The target is a peptidoglycan-binding membrane protein from Actinomycetes.

Target sequence: MLRRGSEGAEVVELELRLTQVGLYSRKAAGHYDEGVEDAVAAYQWQRGVQVAEHGVYDLVTRERLESETSQP

Starting nanobody (VHH), numbered sequentially along the chain: QVQLQESGGGLVQAGGSLRLSCTTSGFTHDPIIESWFRQAPGEEREFVGRIIGFGIFSRYADSVKGRFTISRDNAKNTFYLQMNSLKTEDTAVYYCAASGDVNGDYYWGQGTQVTVSS

Predicted starting complex, target first:
Amino acid sequence: MLRRGSEGAEVVELELRLTQVGLYSRKAAGHYDEGVEDAVAAYQWQRGVQVAEHGVYDLVTRERLESETSQP
Amino acid sequence: QVQLQESGGGLVQAGGSLRLSCTTSGFTHDPIIESWFRQAPGEEREFVGRIIGFGIFSRYADSVKGRFTISRDNAKNTFYLQMNSLKTEDTAVYYCAASGDVNGDYYWGQGTQVTVSS
Repeated sequence: MLRRGSEGAEVVELELRLTQVGLYSRKAAGHYDEGVEDAVAAYQWQRGVQVAEHGVYDLVTRERLESETSQP
Repeated sequence: QVQLQESGGGLVQAGGSLRLSCTTSGFTHDPIIESWFRQAPGEEREFVGRIIGFGIFSRYADSVKGRFTISRDNAKNTFYLQMNSLKTEDTAVYYCAASGDVNGDYYWGQGTQVTVSS
């Protein structure tokens, strides 16, 4: 689970996968900032992913995003 | 071509309320992100708030949280900024913006002046 304030390689991977689906265009800096949070919320809405907290990269969201993207 | 047009700006006394509208047209797909920004004379443009997914997620600047609300009328391709408990420091040109990409390029309106008098 990743959320606002998370940092590191898992965030970089998330940013790159969001880029693959067209919801993120900034450099993947490995910081789960407002931009990453907004992009995750947009993804959840676009795909109809039911989540407890919009903008939080939970297991369900991760499984869905990984299912339609290539490992960067 | 994509167009955004603000309306509803004007002069209002402190403590009052005002609702701004932003009508969008020309998007191939509905925008995912609908935002408001403002700019006071001599200052940089400042984020006010945004909604994502027709309101399933929202974010507001701390300075307006609890006083401003963004909403959308899907039938009119219009989103709104409801401004309550206005303060003189809210005086600015307000811009609406919309995008299909969270961190990509925004399409911008031309701006509407809001003046809050004491």

All structures and outcomes here come from computed predictions rather than measurements.

## Trial 1: D101H

The D101H variant is predicted to associate with the target about as readily as the starting design, which remains the baseline. Aspartate and histidine at this CDR3 position both only graze target G22, so there seems to be little contact to gain or lose.

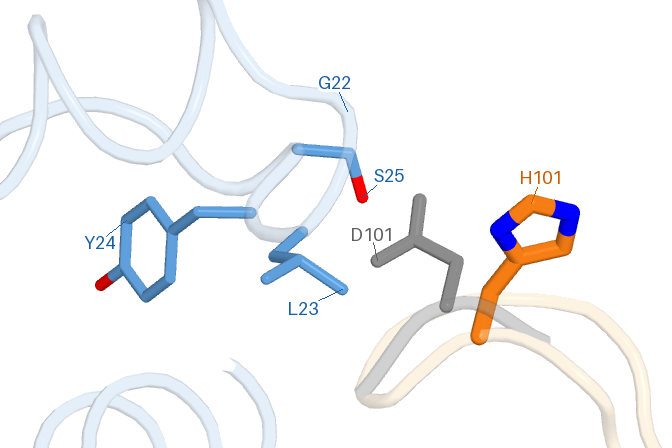
D101H near target G22, L23, Y24 and S25, with the old side chain in gray, the new one in orange and target residues in blue. Here and below, any dashes link polar atoms that lie close in one sampled model; the description keeps to bonds found in a majority of the models.

## Trial 2: F57Y/R59K

Following F57Y/R59K in CDR2, the nanobody is expected to bind less tightly. In the baseline, F57 rests against target E37, A41 and H54, while R59, despite lying near the positive target R4, forms salt bridges with target E34, E37 and D38. The variant cannot be placed reliably, so its contacts cannot show which of these conservative substitutions is responsible.

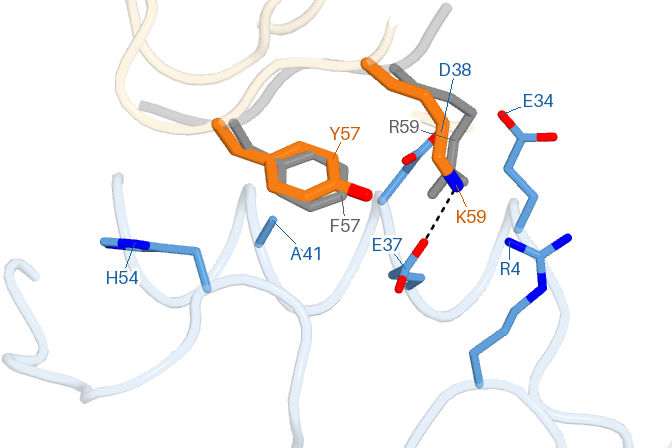
F57Y/R59K with target R4, E34, E37, D38, A41 and H54.

## Trial 3: I33F/I56V

I33F/I56V, when placed in the baseline, shifts predicted binding favorably, and both substitutions are kept. In CDR1, I33 has no consistent contact, whereas the larger F33 reaches D38 and A42 on a target helix. In CDR2, V56 meets target W45 and H54 as I56 does.

Elsewhere, binder V102 gains contact with target G35, and D101 gains a hydrogen bond to target S25 as N103 loses its backbone bond to that residue. The added aromatic packing is a plausible cause, but neither substitution is tested alone.

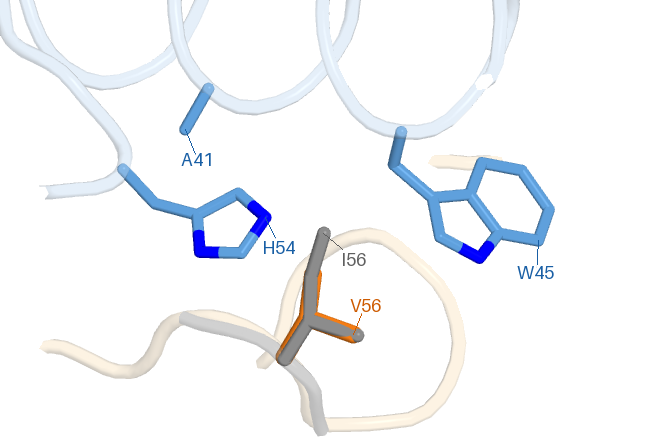
I56V beside target A41, W45 and H54.

## Trial 4: F54G

Our calculations indicate that F54G is roughly neutral toward complex formation, and the baseline stands. Removing this CDR2 ring gives up its packing against target W45, which suggests that the contact contributes little.

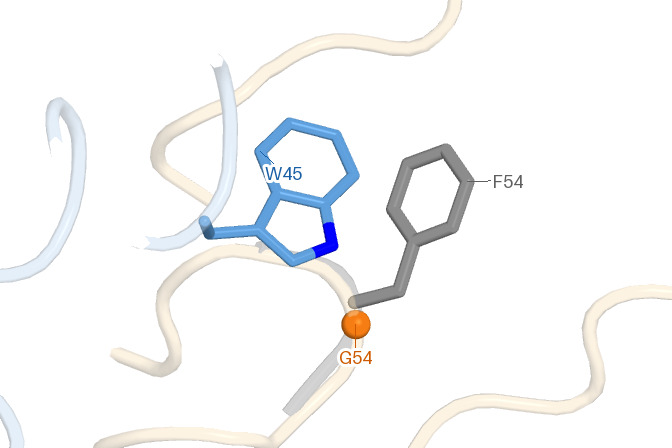
Binder F54G next to target W45.

## Trial 5: D101S

The D101S variant is predicted to associate more readily and becomes the baseline. Like aspartate, serine lies against target L23 and hydrogen-bonds to target S25. Neighboring V102 picks up contact with target R26, while binder R59 loses a hydrogen bond to the backbone of target E34. A smaller, uncharged residue may let CDR3 settle against this target loop with less cost in shedding water.

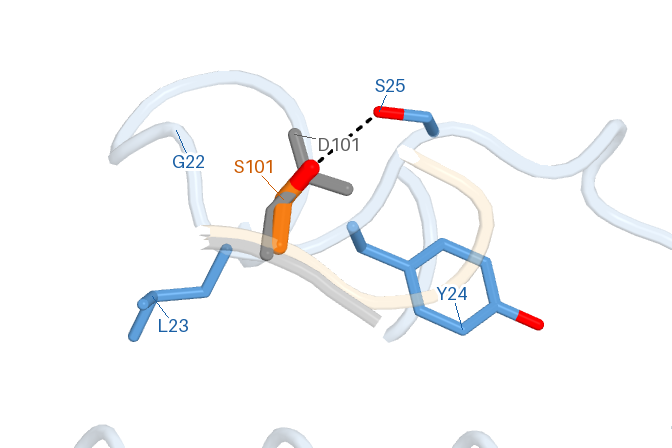
D101S along the target loop from G22 to S25.

## Trial 6: F54L

Following F54L, the nanobody is expected to bind about as tightly as the baseline, so F54 stays. Leucine takes over the contact with target W45. Since glycine is also tolerated, binder position 54 appears to need neither a ring nor bulk.

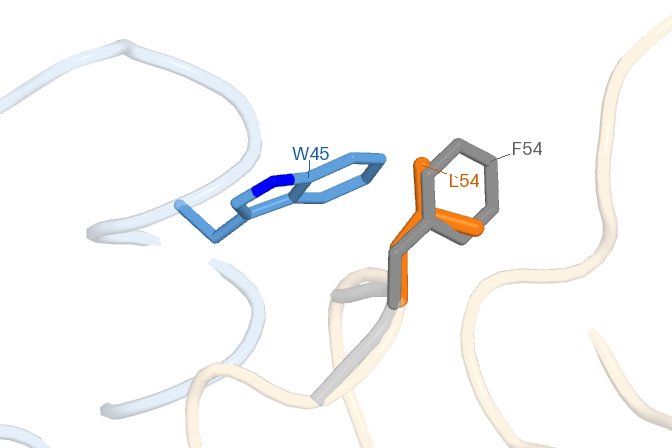
Binder F54L beside target W45.

## Trial 7: R59H/V102F

Placing R59H/V102F in the baseline shifts predicted binding unfavorably. H59 touches target E34 and D38 and hydrogen-bonds to the latter, but the arginine's salt bridges are gone. In CDR3, F102 keeps the valine's backbone hydrogen bonds with target L23 and S25 and its packing against target Y24, R26 and G35, yet loses target A39. Lost charge pairing, a poorer fit for the bulky ring, or both could account for the result.

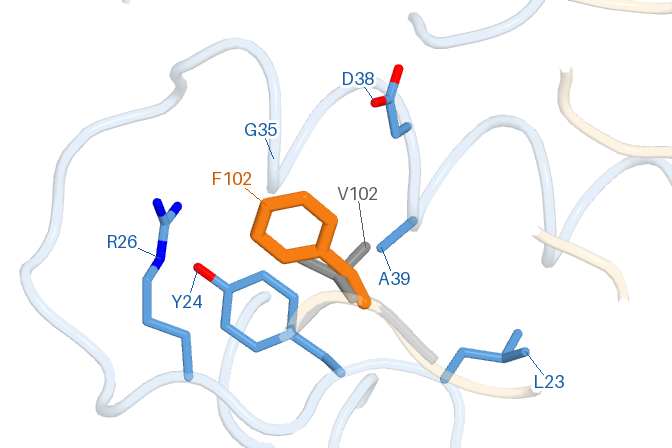
V102F among target L23, Y24, R26, G35, D38 and A39.

## Trial 8: I52V

By our calculations, I52V has little effect on complex formation, and it is not carried forward. I52 in CDR2 sits against target D38 and A42, and valine keeps both while adding target A41. Binder R59 also regains its hydrogen bond to the backbone of target E34. A shorter side chain that is still hydrophobic and beta-branched seems to serve equally well.

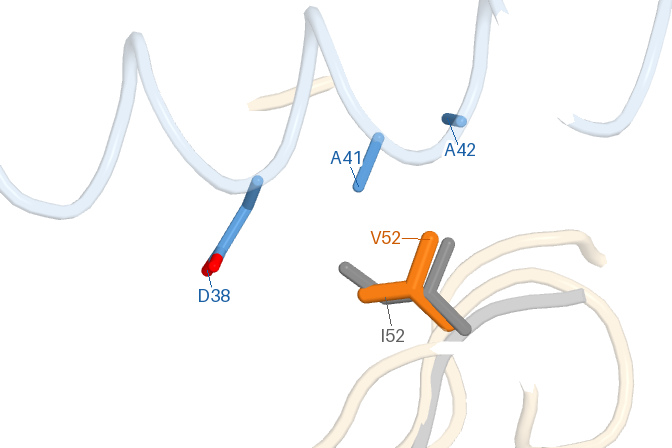
I52V facing target D38, A41 and A42.

## Trial 9: I52N

The I52N variant is predicted to associate far less readily than the baseline. Isoleucine covers target D38 and A42, but with asparagine no dependable bound arrangement emerges. A likely reason is that a polar amide needs hydrogen-bond partners, which the alanine side chains on this helix face cannot supply.

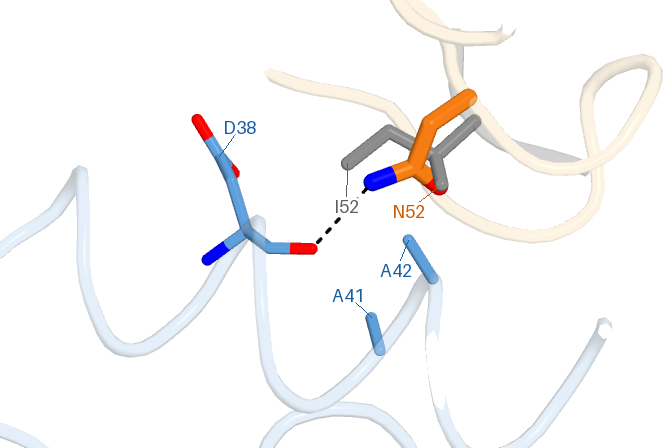
I52N with target D38, A41 and A42.

## Trial 10: F57N

After F57N, the nanobody is expected to bind much less tightly. The phenylalanine ring spans target E37, A41 and H54, whereas asparagine reaches only A41. This part of the target appears to need a broad, nonpolar surface that bridges the helix and the loop beside it.

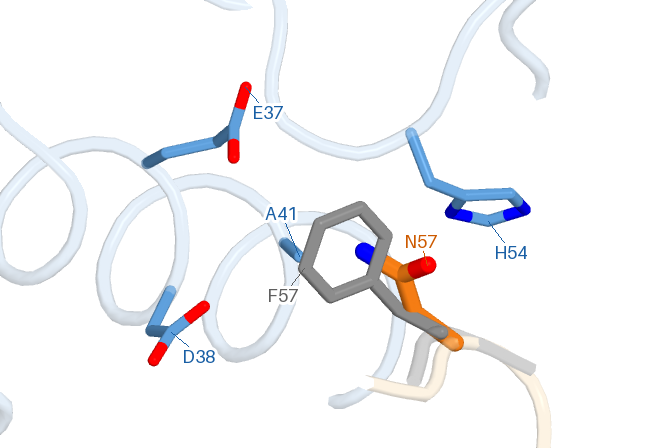
F57N near target E37, D38, A41 and H54.

## Trial 11: F57R/R59N

F57R/R59N, introduced into the baseline, causes a large unfavorable shift in predicted binding. R57 lies against target E37 and A41 and forms salt bridges with target E37 and D38, but lacks the ring's contact with target H54. N59 offers hydrogen bonds to target E34 and D38 in place of salt bridges, and binder S101 gains contact with target Y24. Moving the positive charge to position 57 apparently cannot replace the original pairing of ring and arginine.

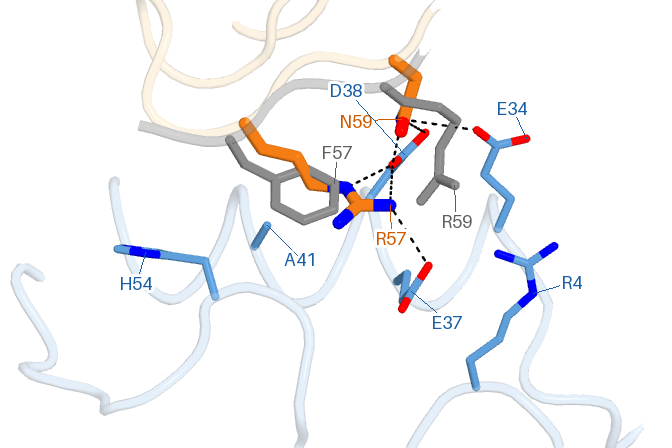
F57R/R59N with target R4, E34, E37, D38, A41 and H54.

## Trial 12: R59S

Our calculations indicate that R59S strongly disfavors complex formation. The variant has no trustworthy placement on the target, so its new contacts are unknown. Serine is short and neutral, and the probable cost is the arginine's charge pairing with target E34, E37 and D38.

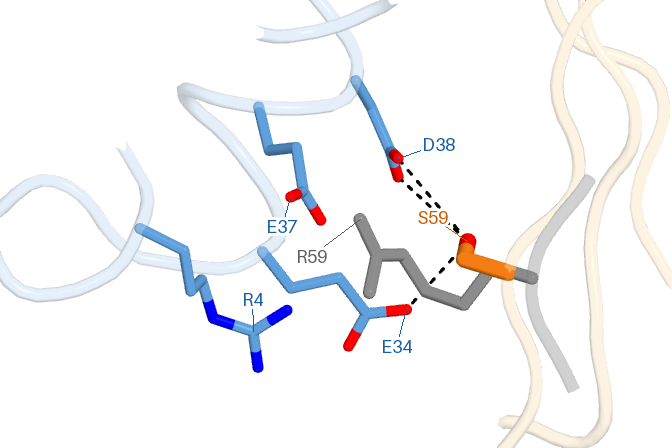
R59S near target R4, E34, E37 and D38.

## Trial 13: I52L/F54L

The I52L/F54L variant is predicted to associate less readily than the baseline. L52 only brushes target D38 and A41, giving up the isoleucine's packing against D38 and A42, and L54 has no lasting hold on target W45. Binder R59 gains packing with target D38, but I32 loses target A42, F57 loses target E37, and G53 loses its backbone hydrogen bond to target W45.

Since F54L alone is neutral, the likely cause is leucine's different branching at position 52, perhaps in combination with L54.

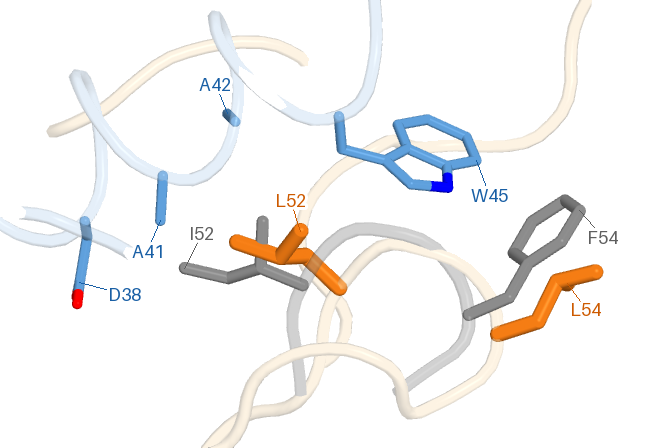
I52L/F54L beside target D38, A41, A42 and W45.

## Trial 14: R59S/G100N

With R59S/G100N, the nanobody is expected to bind less tightly. S59 hydrogen-bonds to target D38 but makes no salt bridges, and N100 in CDR3 skims target G22 and L23 just as glycine does. Binder R50 and S101 gain packing with target D38 and Y24, respectively, while I32 loses target A42 and G53 loses its hydrogen bond to target W45. The penalty is milder than for R59S alone, for reasons the contacts at position 100 do not explain.

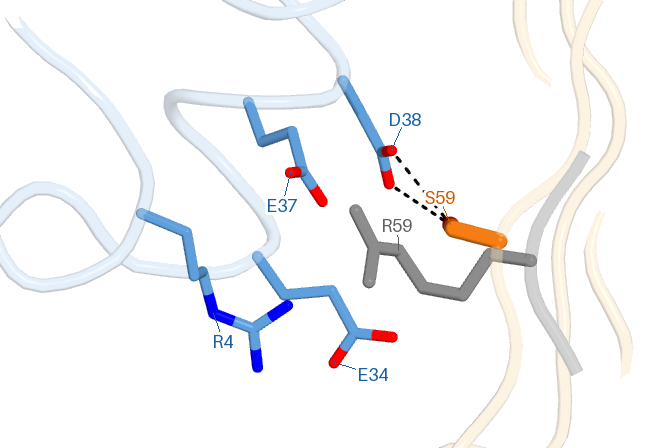
The R59S substitution of this pair, with target R4, E34, E37 and D38.

## Trial 15: N103G

N103G, when placed in the baseline, produces a large favorable shift in predicted binding and is carried forward. The CDR3 asparagine leans on target R26, whereas glycine makes only glancing contact with target S25 and R26. Binder R59 recovers its hydrogen bond to the backbone of target E34, but it also does so with the neutral I52V, so the contacts do not explain a gain this large. Glycine may allow CDR3 a less strained backbone shape.

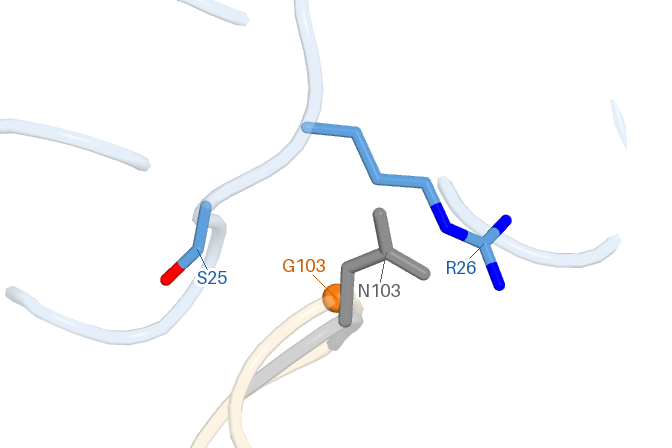
N103G next to target S25 and R26.

## Trial 16: F33N

According to our calculations, F33N disfavors complex formation. The ring's packing against target D38 and A42 disappears, and asparagine finds no stable partner. Binder I32 and I52 gain contacts with target L23 and A41, respectively, apparently without making up the loss. This supports the idea that F33 provides useful coverage of the helix.

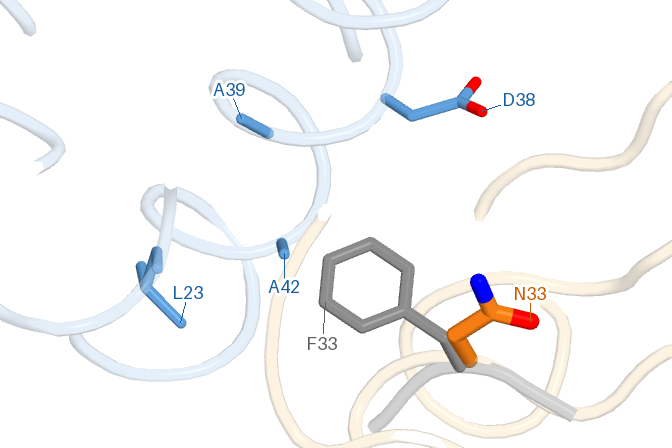
F33N near target L23, D38, A39 and A42.

## Trial 17: R50E/I52E

The R50E/I52E variant is predicted to associate far less readily than the baseline. Before these CDR2 substitutions, R50 forms a salt bridge with target D38, and I52 lies against target D38 and A42. The variant yields no reliable complex. The glutamates probably repel the acidic helix and remove nonpolar packing, though their separate effects are unknown.

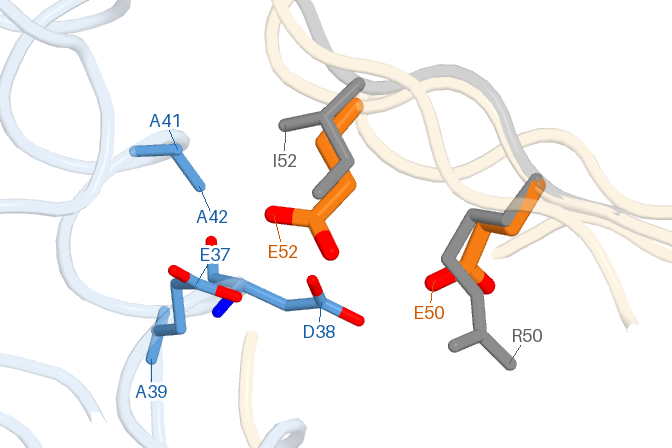
R50E/I52E laid onto the baseline pose, with target E37, D38, A39, A41 and A42.

## Final design and target preferences

The best design overall carries I33F/I56V/D101S/N103G and is predicted to bind far better than the starting nanobody.

Final sequence: QVQLQESGGGLVQAGGSLRLSCTTSGFTHDPIFESWFRQAPGEEREFVGRIIGFGVFSRYADSVKGRFTISRDNAKNTFYLQMNSLKTEDTAVYYCAASGSVGGDYYWGQGTQVTVSS

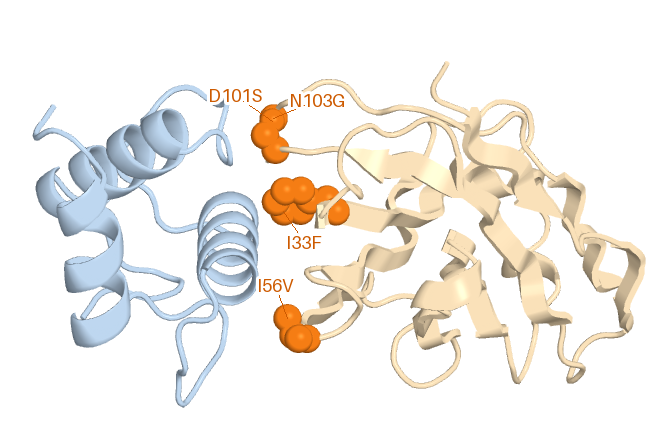
The whole final complex, with the target in pale blue, the binder in pale orange and side chains that differ from the start as orange spheres.

The predictions favor positive charge facing the target's acidic E34, E37 and D38. Binder R59 reaches across this patch, and every variant that replaces it fares worse. Binder R50 also pairs with D38, although it is never changed alone.

Further along the helix, around target A41 and A42, the models favor nonpolar cover: phenylalanine at binder positions 33 and 57, and a beta-branched isoleucine or valine at 52. Binder I32, the G53 backbone and V56 extend the interface toward target W45, Q46 and H54, while binder position 54 tolerates leucine or even glycine.

Against the target loop from L23 to R26, the predictions favor small CDR3 residues: serine at 101 to hydrogen-bond with target S25, glycine at 103, and between them V102, which supplies packing and backbone hydrogen bonds. They argue against removing the arginine at 59, putting a polar residue such as asparagine at 33, 52 or 57, and introducing acidic residues at 50 and 52 together. Leucine at 52 and phenylalanine at 102 are also suspect, though each is tested only in combination.